# Reviewing a minibinder against a Xanthomonadaceae phage tail tube protein

The starting design was a helical minibinder of 86 residues, modelled against a phage tail tube protein from Xanthomonadaceae, or possibly one domain of it.

Target: MANPLKRMGKATIKVGDVTVESMPGATLSPGGIARTTVNGANKVLGFTETPAPSHLEFSVAVKRGFQPSSLHTDNASIVFTTDTGQVYTISNAWSLNAPNMDSGAGTAAYVFEGPEATEVVG

Starting design: SKFILKRLYRAYSKIYKKFKKLYKKASKENKKVIEETLKYIKLDMNVIDLFIKNGGKAPKPMIEYKEENLKIFEKNLKLLEKVINQ

The predicted pose of the binder on its target:
Amino acid sequence: MANPLKRMGKATIKVGDVTVESMPGATLSPGGIARTTVNGANKVLGFTETPAPSHLEFSVAVKRGFQPSSLHTDNASIVFTTDTGQVYTISNAWSLNAPNMDSGAGTAAYVFEGPEATEVVG
Amino acid sequence: SKFILKRLYRAYSKIYKKFKKLYKKASKENKKVIEETLKYIKLDMNVIDLFIKNGGKAPKPMIEYKEENLKIFEKNLKLLEKVINQ
Repeated sequence: MANPLKRMGKATIKVGDVTVESMPGATLSPGGIARTTVNGANKVLGFTETPAPSHLEFSVAVKRGFQPSSLHTDNASIVFTTDTGQVYTISNAWSLNAPNMDSGAGTAAYVFEGPEATEVVG
Repeated sequence: SKFILKRLYRAYSKIYKKFKKLYKKASKENKKVIEETLKYIKLDMNVIDLFIKNGGKAPKPMIEYKEENLKIFEKNLKLLEKVINQ
């Protein structure tokens, strides 16, 4: 199991018009299409494609006045900014669940999918 | 709503079964290719099923994305059928 994205610290996450700072450990899998060659006897006959959606998981501290449902959406643009300055965008993302509340930790957890995320390069 | 999700799930289930049948005939190398495809088909099915079970809400961009993926899986199936059945 590979978890390279879990080594990020806090992230700034904008979902539509709502911006939050995540607890440490947010993960983004950007997704995309992988291609695998399919061979015949001694020649390449083509390739298969495996489309993986973007997948974003994060938690936020639930502070006074924050409505956990404000990040739950069928369709929103997401901007994910790492604490080291990398920026990714997801167009037309959707929530997989209503926010998962943890009253003991005081957090709300979110899971989004979308089309392949795009890194913003300067 | 729930009808759209169930229709999409049935289309995915049908292609999943076709890949499982093809898997039985495949060489060791092609079994690995099919296993990878089956993994992503199942991931999509699990998400569709999640929305079915959580009240049948059908986010339009999710439906459109999964429909495009299904076209990709159908293209994979045609290629692998050609390779494996010949």

The binder's third helix made most of the contacts, running from the target's Trp94 past Pro51 to the strand surface around Val38 and Phe47. The second helix lay alongside, reaching the target's Thr48, Thr50 and Leu96, and the connecting loop sat by the target's Asp74.

All structures and outcomes here were computed, with each change judged from a predicted interface and nothing measured. Every mutant was built on, and compared with, the current lead, initially the starting design.

## The third helix along the target's strands and loops

The first mutant combined M62W and N76Y. Met62 had rested on the target's Trp94, while Asn76 lay against the target's Thr48 and hydrogen-bonded to the backbone of Glu49. Against the current lead, the pair likely lost on binding, by a wide margin. No reliable complex emerged. Tyrosine probably could not reproduce asparagine's short backbone bond, though either enlargement may have crowded the interface.

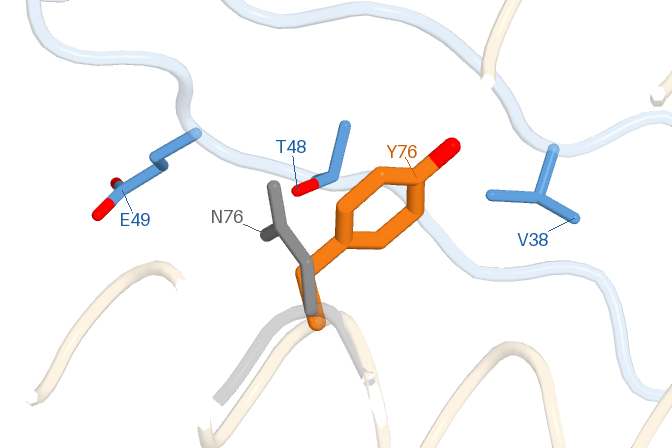
N76Y beside the target's Val38, Thr48 and Glu49, with the old side chain gray, the new one orange and target residues blue. The close-ups each come from a single predicted structure, whose polar contacts are dashed; the discussion ignores those that don't recur across predictions.

M62F and F73Y altered the binder's contacts with the target's Trp94 and Pro51, respectively. Predicted binding got much worse. Both new rings kept those partners, but the binder's Pro59 and Pro61 left Trp94, and its Phe51 left the target's Leu96. Despite small gains elsewhere, this suggested that the loop end had been nudged out of place.

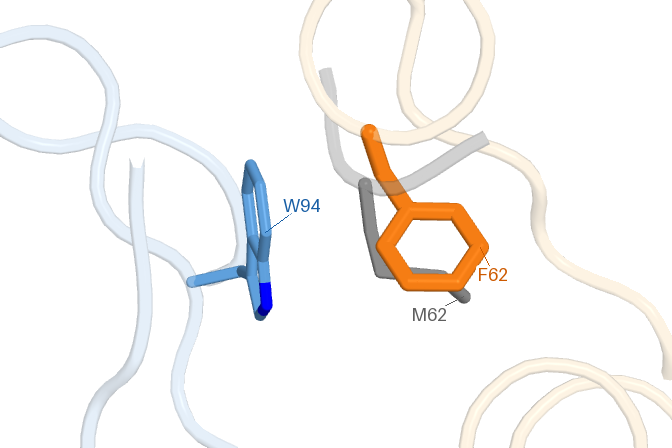
M62F beside the target's Trp94.

## The second helix and connecting loop

Y40L replaced a ring lying on the target's Thr50 and Ala52, and L50F a leucine on its Leu96. The predicted outcome was a large loss of binding. Leu40 met the target's Thr50 and Pro51, and Phe50 extended to the target's Asn97. The contacts did not explain so large a drop.

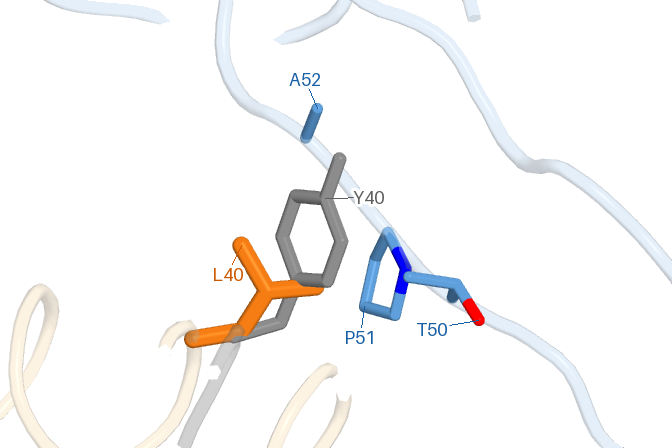
Y40L near the target's Thr50, Pro51 and Ala52.

Next came V47Y and P59K. Val47 had only grazed the target's Leu96 and Glu113, and Pro59 had sat against its Asp74 and Trp94. This mutant likely trailed the current lead by far. Tyr47 settled against both of valine's neighbours, but Lys59 kept only Asp74, and the binder's Pro61 also lost Trp94. Proline's rigid ring may have helped hold the loop against that tryptophan.

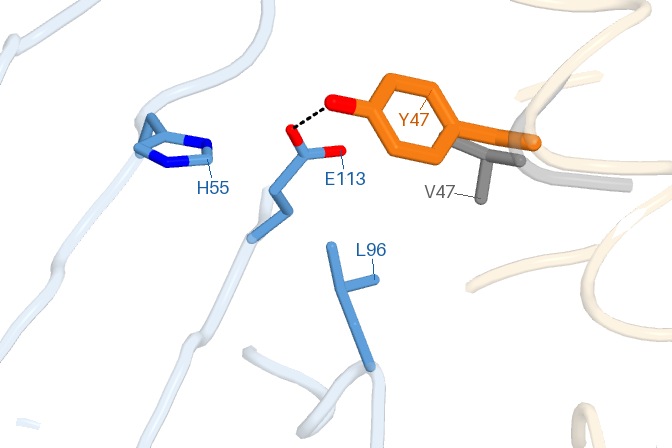
V47Y near the target's His55, Leu96 and Glu113.

## Both ends of the interface

K57L changed a loop residue that brushed the target's Asp74, and L79E a leucine seated on its Val38, Gly46 and Phe47. Modelled binding became far weaker. Neither replacement held a steady contact, and the binder's Asp44 moved close to the target's like-charged Glu113. A carboxylate was probably ill suited to the largely nonpolar patch that leucine had covered.

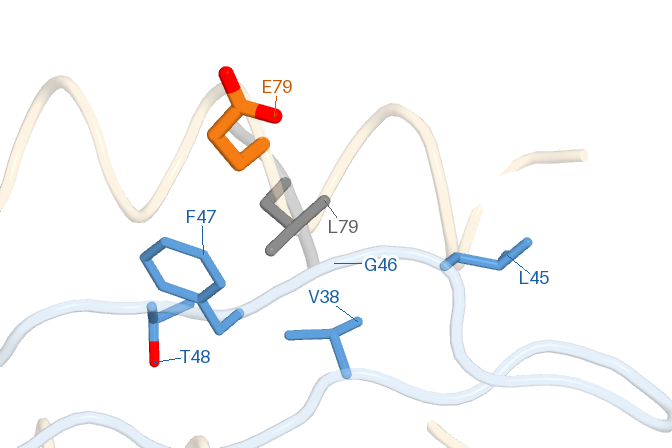
L79E near the target's Val38 and Leu45 through Thr48.

E36T and M62Y replaced a glutamate at the fringe of the target's Thr50 and the methionine on its Trp94. The result was a steep fall in predicted binding. The binder could not be placed reliably. Position 62 was the likelier cause, given its closer contact, but was not tested alone.

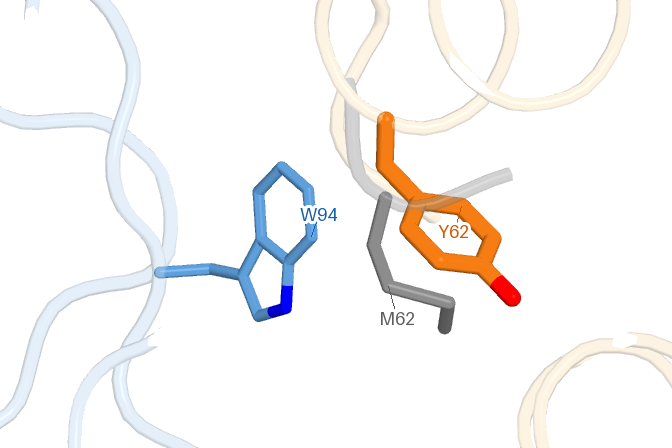
M62Y beside the target's Trp94.

I72M was paired with L79K. Ile72 had touched the target's Glu49 and Pro51, and Leu79 the patch around its Val38. Against the current lead, these changes likely lost heavily. Met72 additionally reached the target's Ile33, while Lys79 traded its packing for a hydrogen bond to the target's Phe47 backbone. As with glutamate, a charge seemed a poor substitute for nonpolar cover.

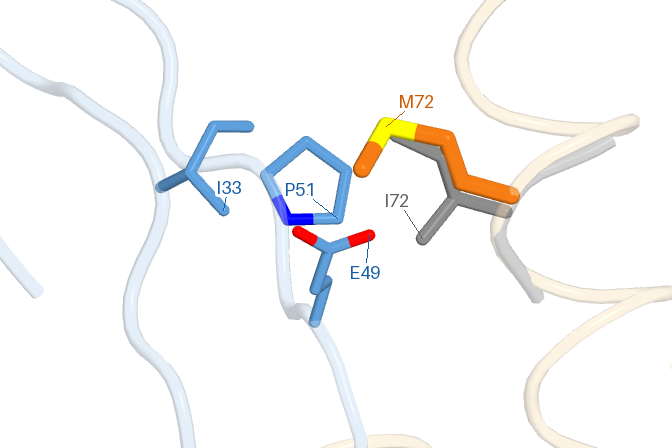
I72M near the target's Ile33, Glu49 and Pro51.

F51I and M62I put isoleucine where the binder had met the target's Leu96 and Trp94. Binding was expected to get much worse, and the model found no dependable arrangement. Isoleucine branches close to the backbone and may have lacked the reach of either original residue.

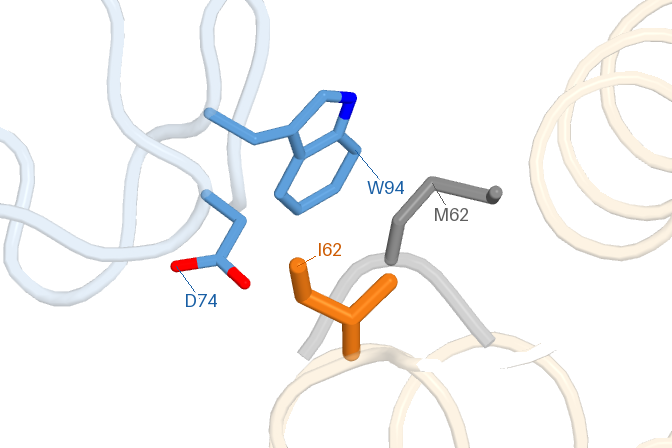
M62I near the target's Asp74 and Trp94.

## The middle of the interface and its neighbours

Y40E removed the ring on the target's Thr50 and Ala52, while N69A shortened a side chain on its Pro51. The computed outcome was a large loss of binding. The binder adopted a different pose, with Glu40 forming a salt bridge to the target's Lys43 and Ala69 just skimming the target's Ala41. Stripping the central packing had probably undermined the original placement.

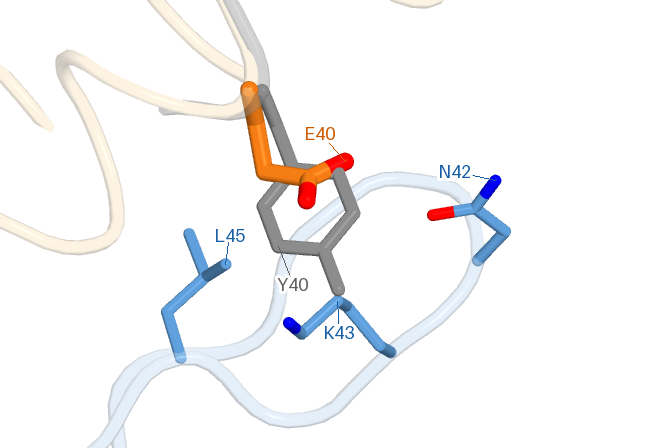
Y40E near the target's Asn42, Lys43 and Leu45, with the old binder laid onto the new pose.

M62F returned with F73H, again changing the residues on the target's Trp94 and Pro51. This mutant likely fell far behind the current lead, and its pose was uncertain. The more polar histidine may have covered proline poorly, although the ring at 62 remained a suspect.

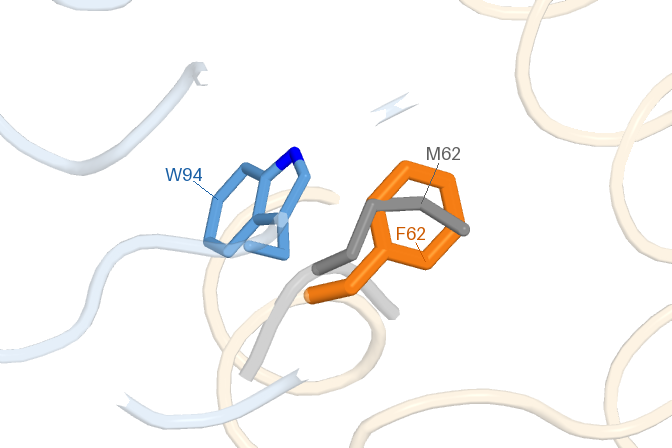
M62F against the target's Trp94.

Y40F and L50F placed phenylalanines where the binder had touched the target's Thr50 and Ala52, and its Leu96. Predicted binding got worse. Both kept the original partners, so the contacts offered no explanation. The loss was milder than with Y40L and the same L50F, suggesting that position 40 preferred an aromatic ring to leucine.

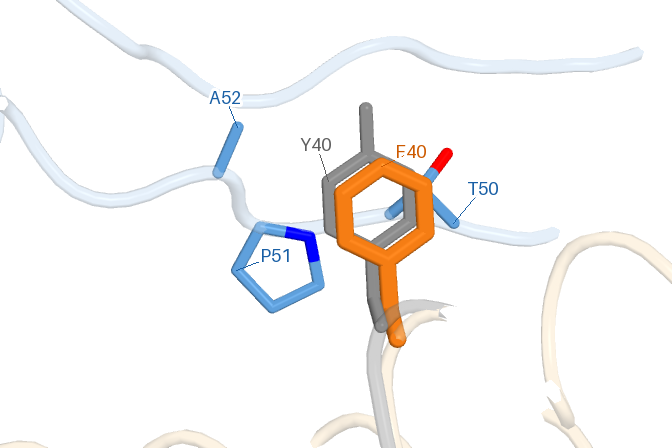
Y40F near the target's Thr50, Pro51 and Ala52.

M62Y and F73I revisited the positions facing the target's Trp94 and Pro51. The outcome was a severe predicted loss of binding, with no trustworthy pose. Every replacement at 62 had been aromatic or branched, so methionine's slim, flexible chain may have mattered, though a second change always accompanied it.

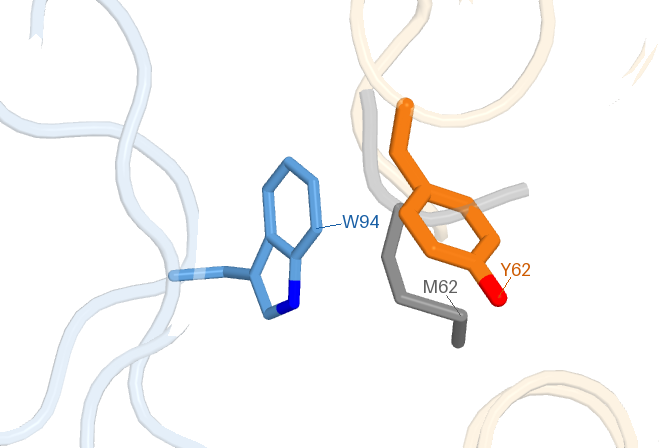
M62Y next to the target's Trp94.

Y65K and N69K followed. Tyr65 had lain among the target's Pro53, Trp94 and Pro115, with Asn69 on the target's Pro51. Against the current lead, the lysines likely lost by a long way. No convincing complex formed in the model, plausibly because charged chains could not replace close packing on these rings.

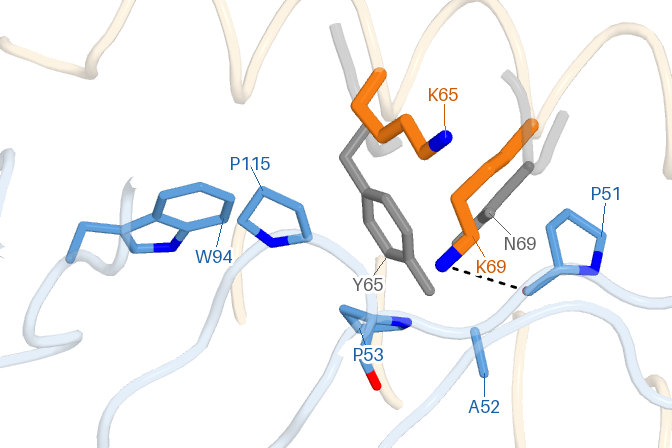
Y65K and N69K near the target's Pro51, Ala52, Pro53, Trp94 and Pro115.

## The rim and the third helix

E29D and E36Q changed glutamates that made only glancing contact with the target's Asn39 and Thr50, respectively. Predicted binding stayed about where it was, and the current lead was kept. Asp29 had no lasting partner, while Gln36 leaned on Thr50. These peripheral positions appeared tolerant of conservative swaps.

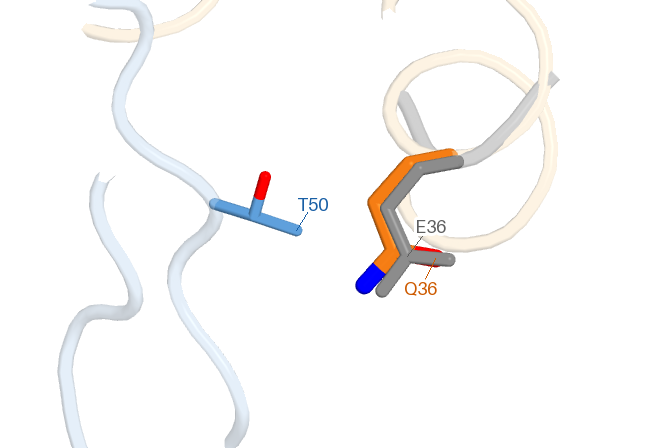
E36Q beside the target's Thr50.

K66I replaced the lysine salt-bridged to the target's Glu113, and L79M the leucine on its Val38, Gly46 and Phe47. The modelled outcome was a large loss of binding. The binder's placement became unreliable. Isoleucine could not pair with glutamate, a plausible cause, though methionine's share remained unknown.

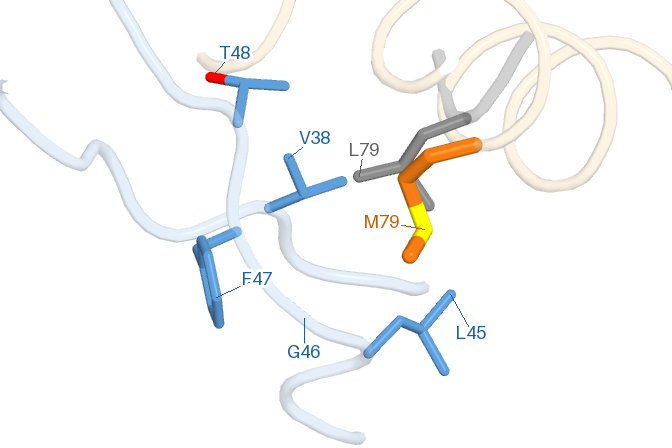
L79M near the target's Val38 and Leu45 through Thr48.

K66R and L79F changed that same salt-bridging lysine and strand-facing leucine. Against the current lead, this mutant likely won on binding. Arg66 retained the bridge to the target's Glu113, and Phe79 extended leucine's coverage to the target's Leu45 and Thr48. The binder's Tyr65 also gained a hydrogen bond to the target's Ala52 backbone. A broad ring with the charge pair preserved probably suited this surface, though neither change was isolated. Both were carried forward in the new lead.

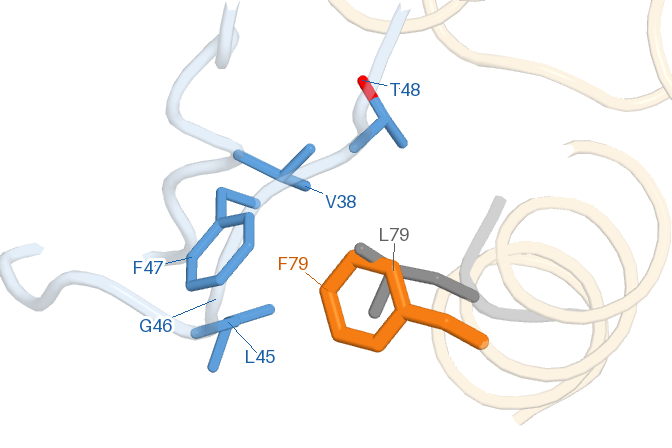
L79F near the target's Val38 and Leu45 through Thr48.

## The loop region and the central strand

P61F replaced a proline on the target's Asn75 and Trp94, and N69F the asparagine on its Pro51. Binding was predicted to get worse. Phe61 added the target's Asn92, and Phe69 its Ala52 and Pro53, but the binder's Tyr65 lost both its backbone hydrogen bond and its contact with Pro53. The added bulk may have displaced an already well-seated neighbour.

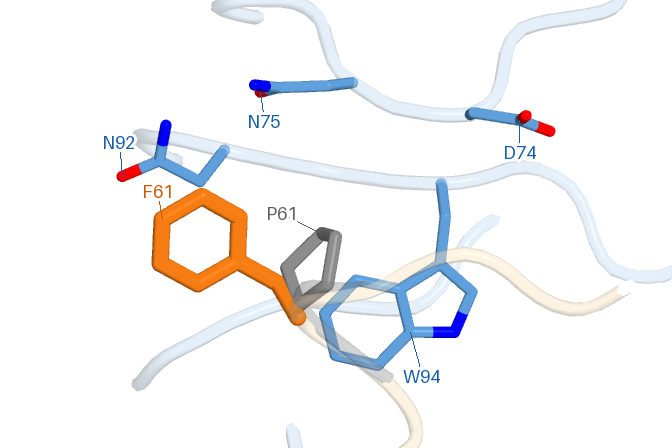
P61F near the target's Asp74, Asn75, Asn92 and Trp94.

T37N was combined with K57R. The binder's Thr37 had scarcely reached the target's Thr50, and Lys57 had no stable partner in the current lead. The predicted outcome was a gain in binding. Asn37 hydrogen-bonded to the target's Thr48. Arg57 formed a salt bridge with the target's Asp74 and hydrogen bonds to the Thr73 and Ser95 backbones and the Ser95 side chain. Arginine's forked, donor-rich tip seemed well matched to this polar site, but the credit could not be divided. Both changes were kept.

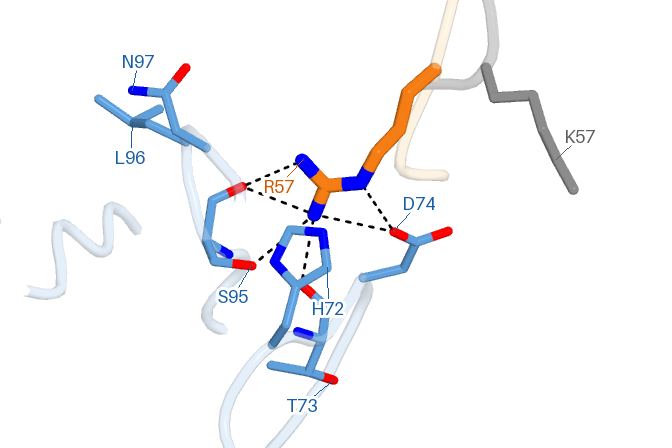
K57R near the target's His72, Thr73, Asp74, Ser95, Leu96 and Asn97.

## What this target wants from a binder

The best design carried T37N, K57R, K66R and L79F. It was predicted to bind far better than the start, with a confidently modelled interface.

Final design: SKFILKRLYRAYSKIYKKFKKLYKKASKENKKVIEENLKYIKLDMNVIDLFIKNGGRAPKPMIEYREENLKIFEKNLKFLEKVINQ

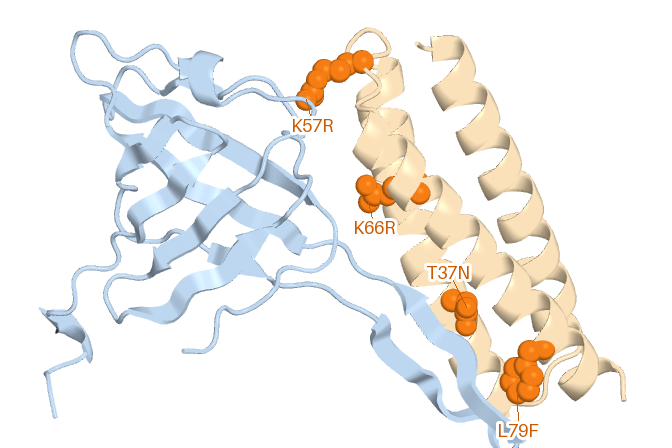
The final complex, with the target pale blue, the binder pale orange and side chains that differ from the start as orange spheres.

The predictions favored keeping the binder's Pro59, Pro61, Met62 and Tyr65 around the target's Trp94, and its Tyr40, Asn69 and Phe73 around the target's Pro51. They also favored a nonpolar residue at binder position 79, with phenylalanine in the best design, and retained the binder's Phe51 on the target's Leu96.

Around that packing, they favored polar groups with specific partners: the binder's Arg57 by the target's Asp74, Arg66 by the target's Glu113, and Asn37 and Asn76 along the strand carrying the target's Thr48 and Glu49.

They disfavored charges at binder positions 40, 65, 69 and 79, aromatic or branched replacements for Met62, and removal of the positive charge at 66. Extra contacts from larger side chains often came with weaker predicted binding. Because every mutant carried paired changes, these preferences remained inferences about individual positions.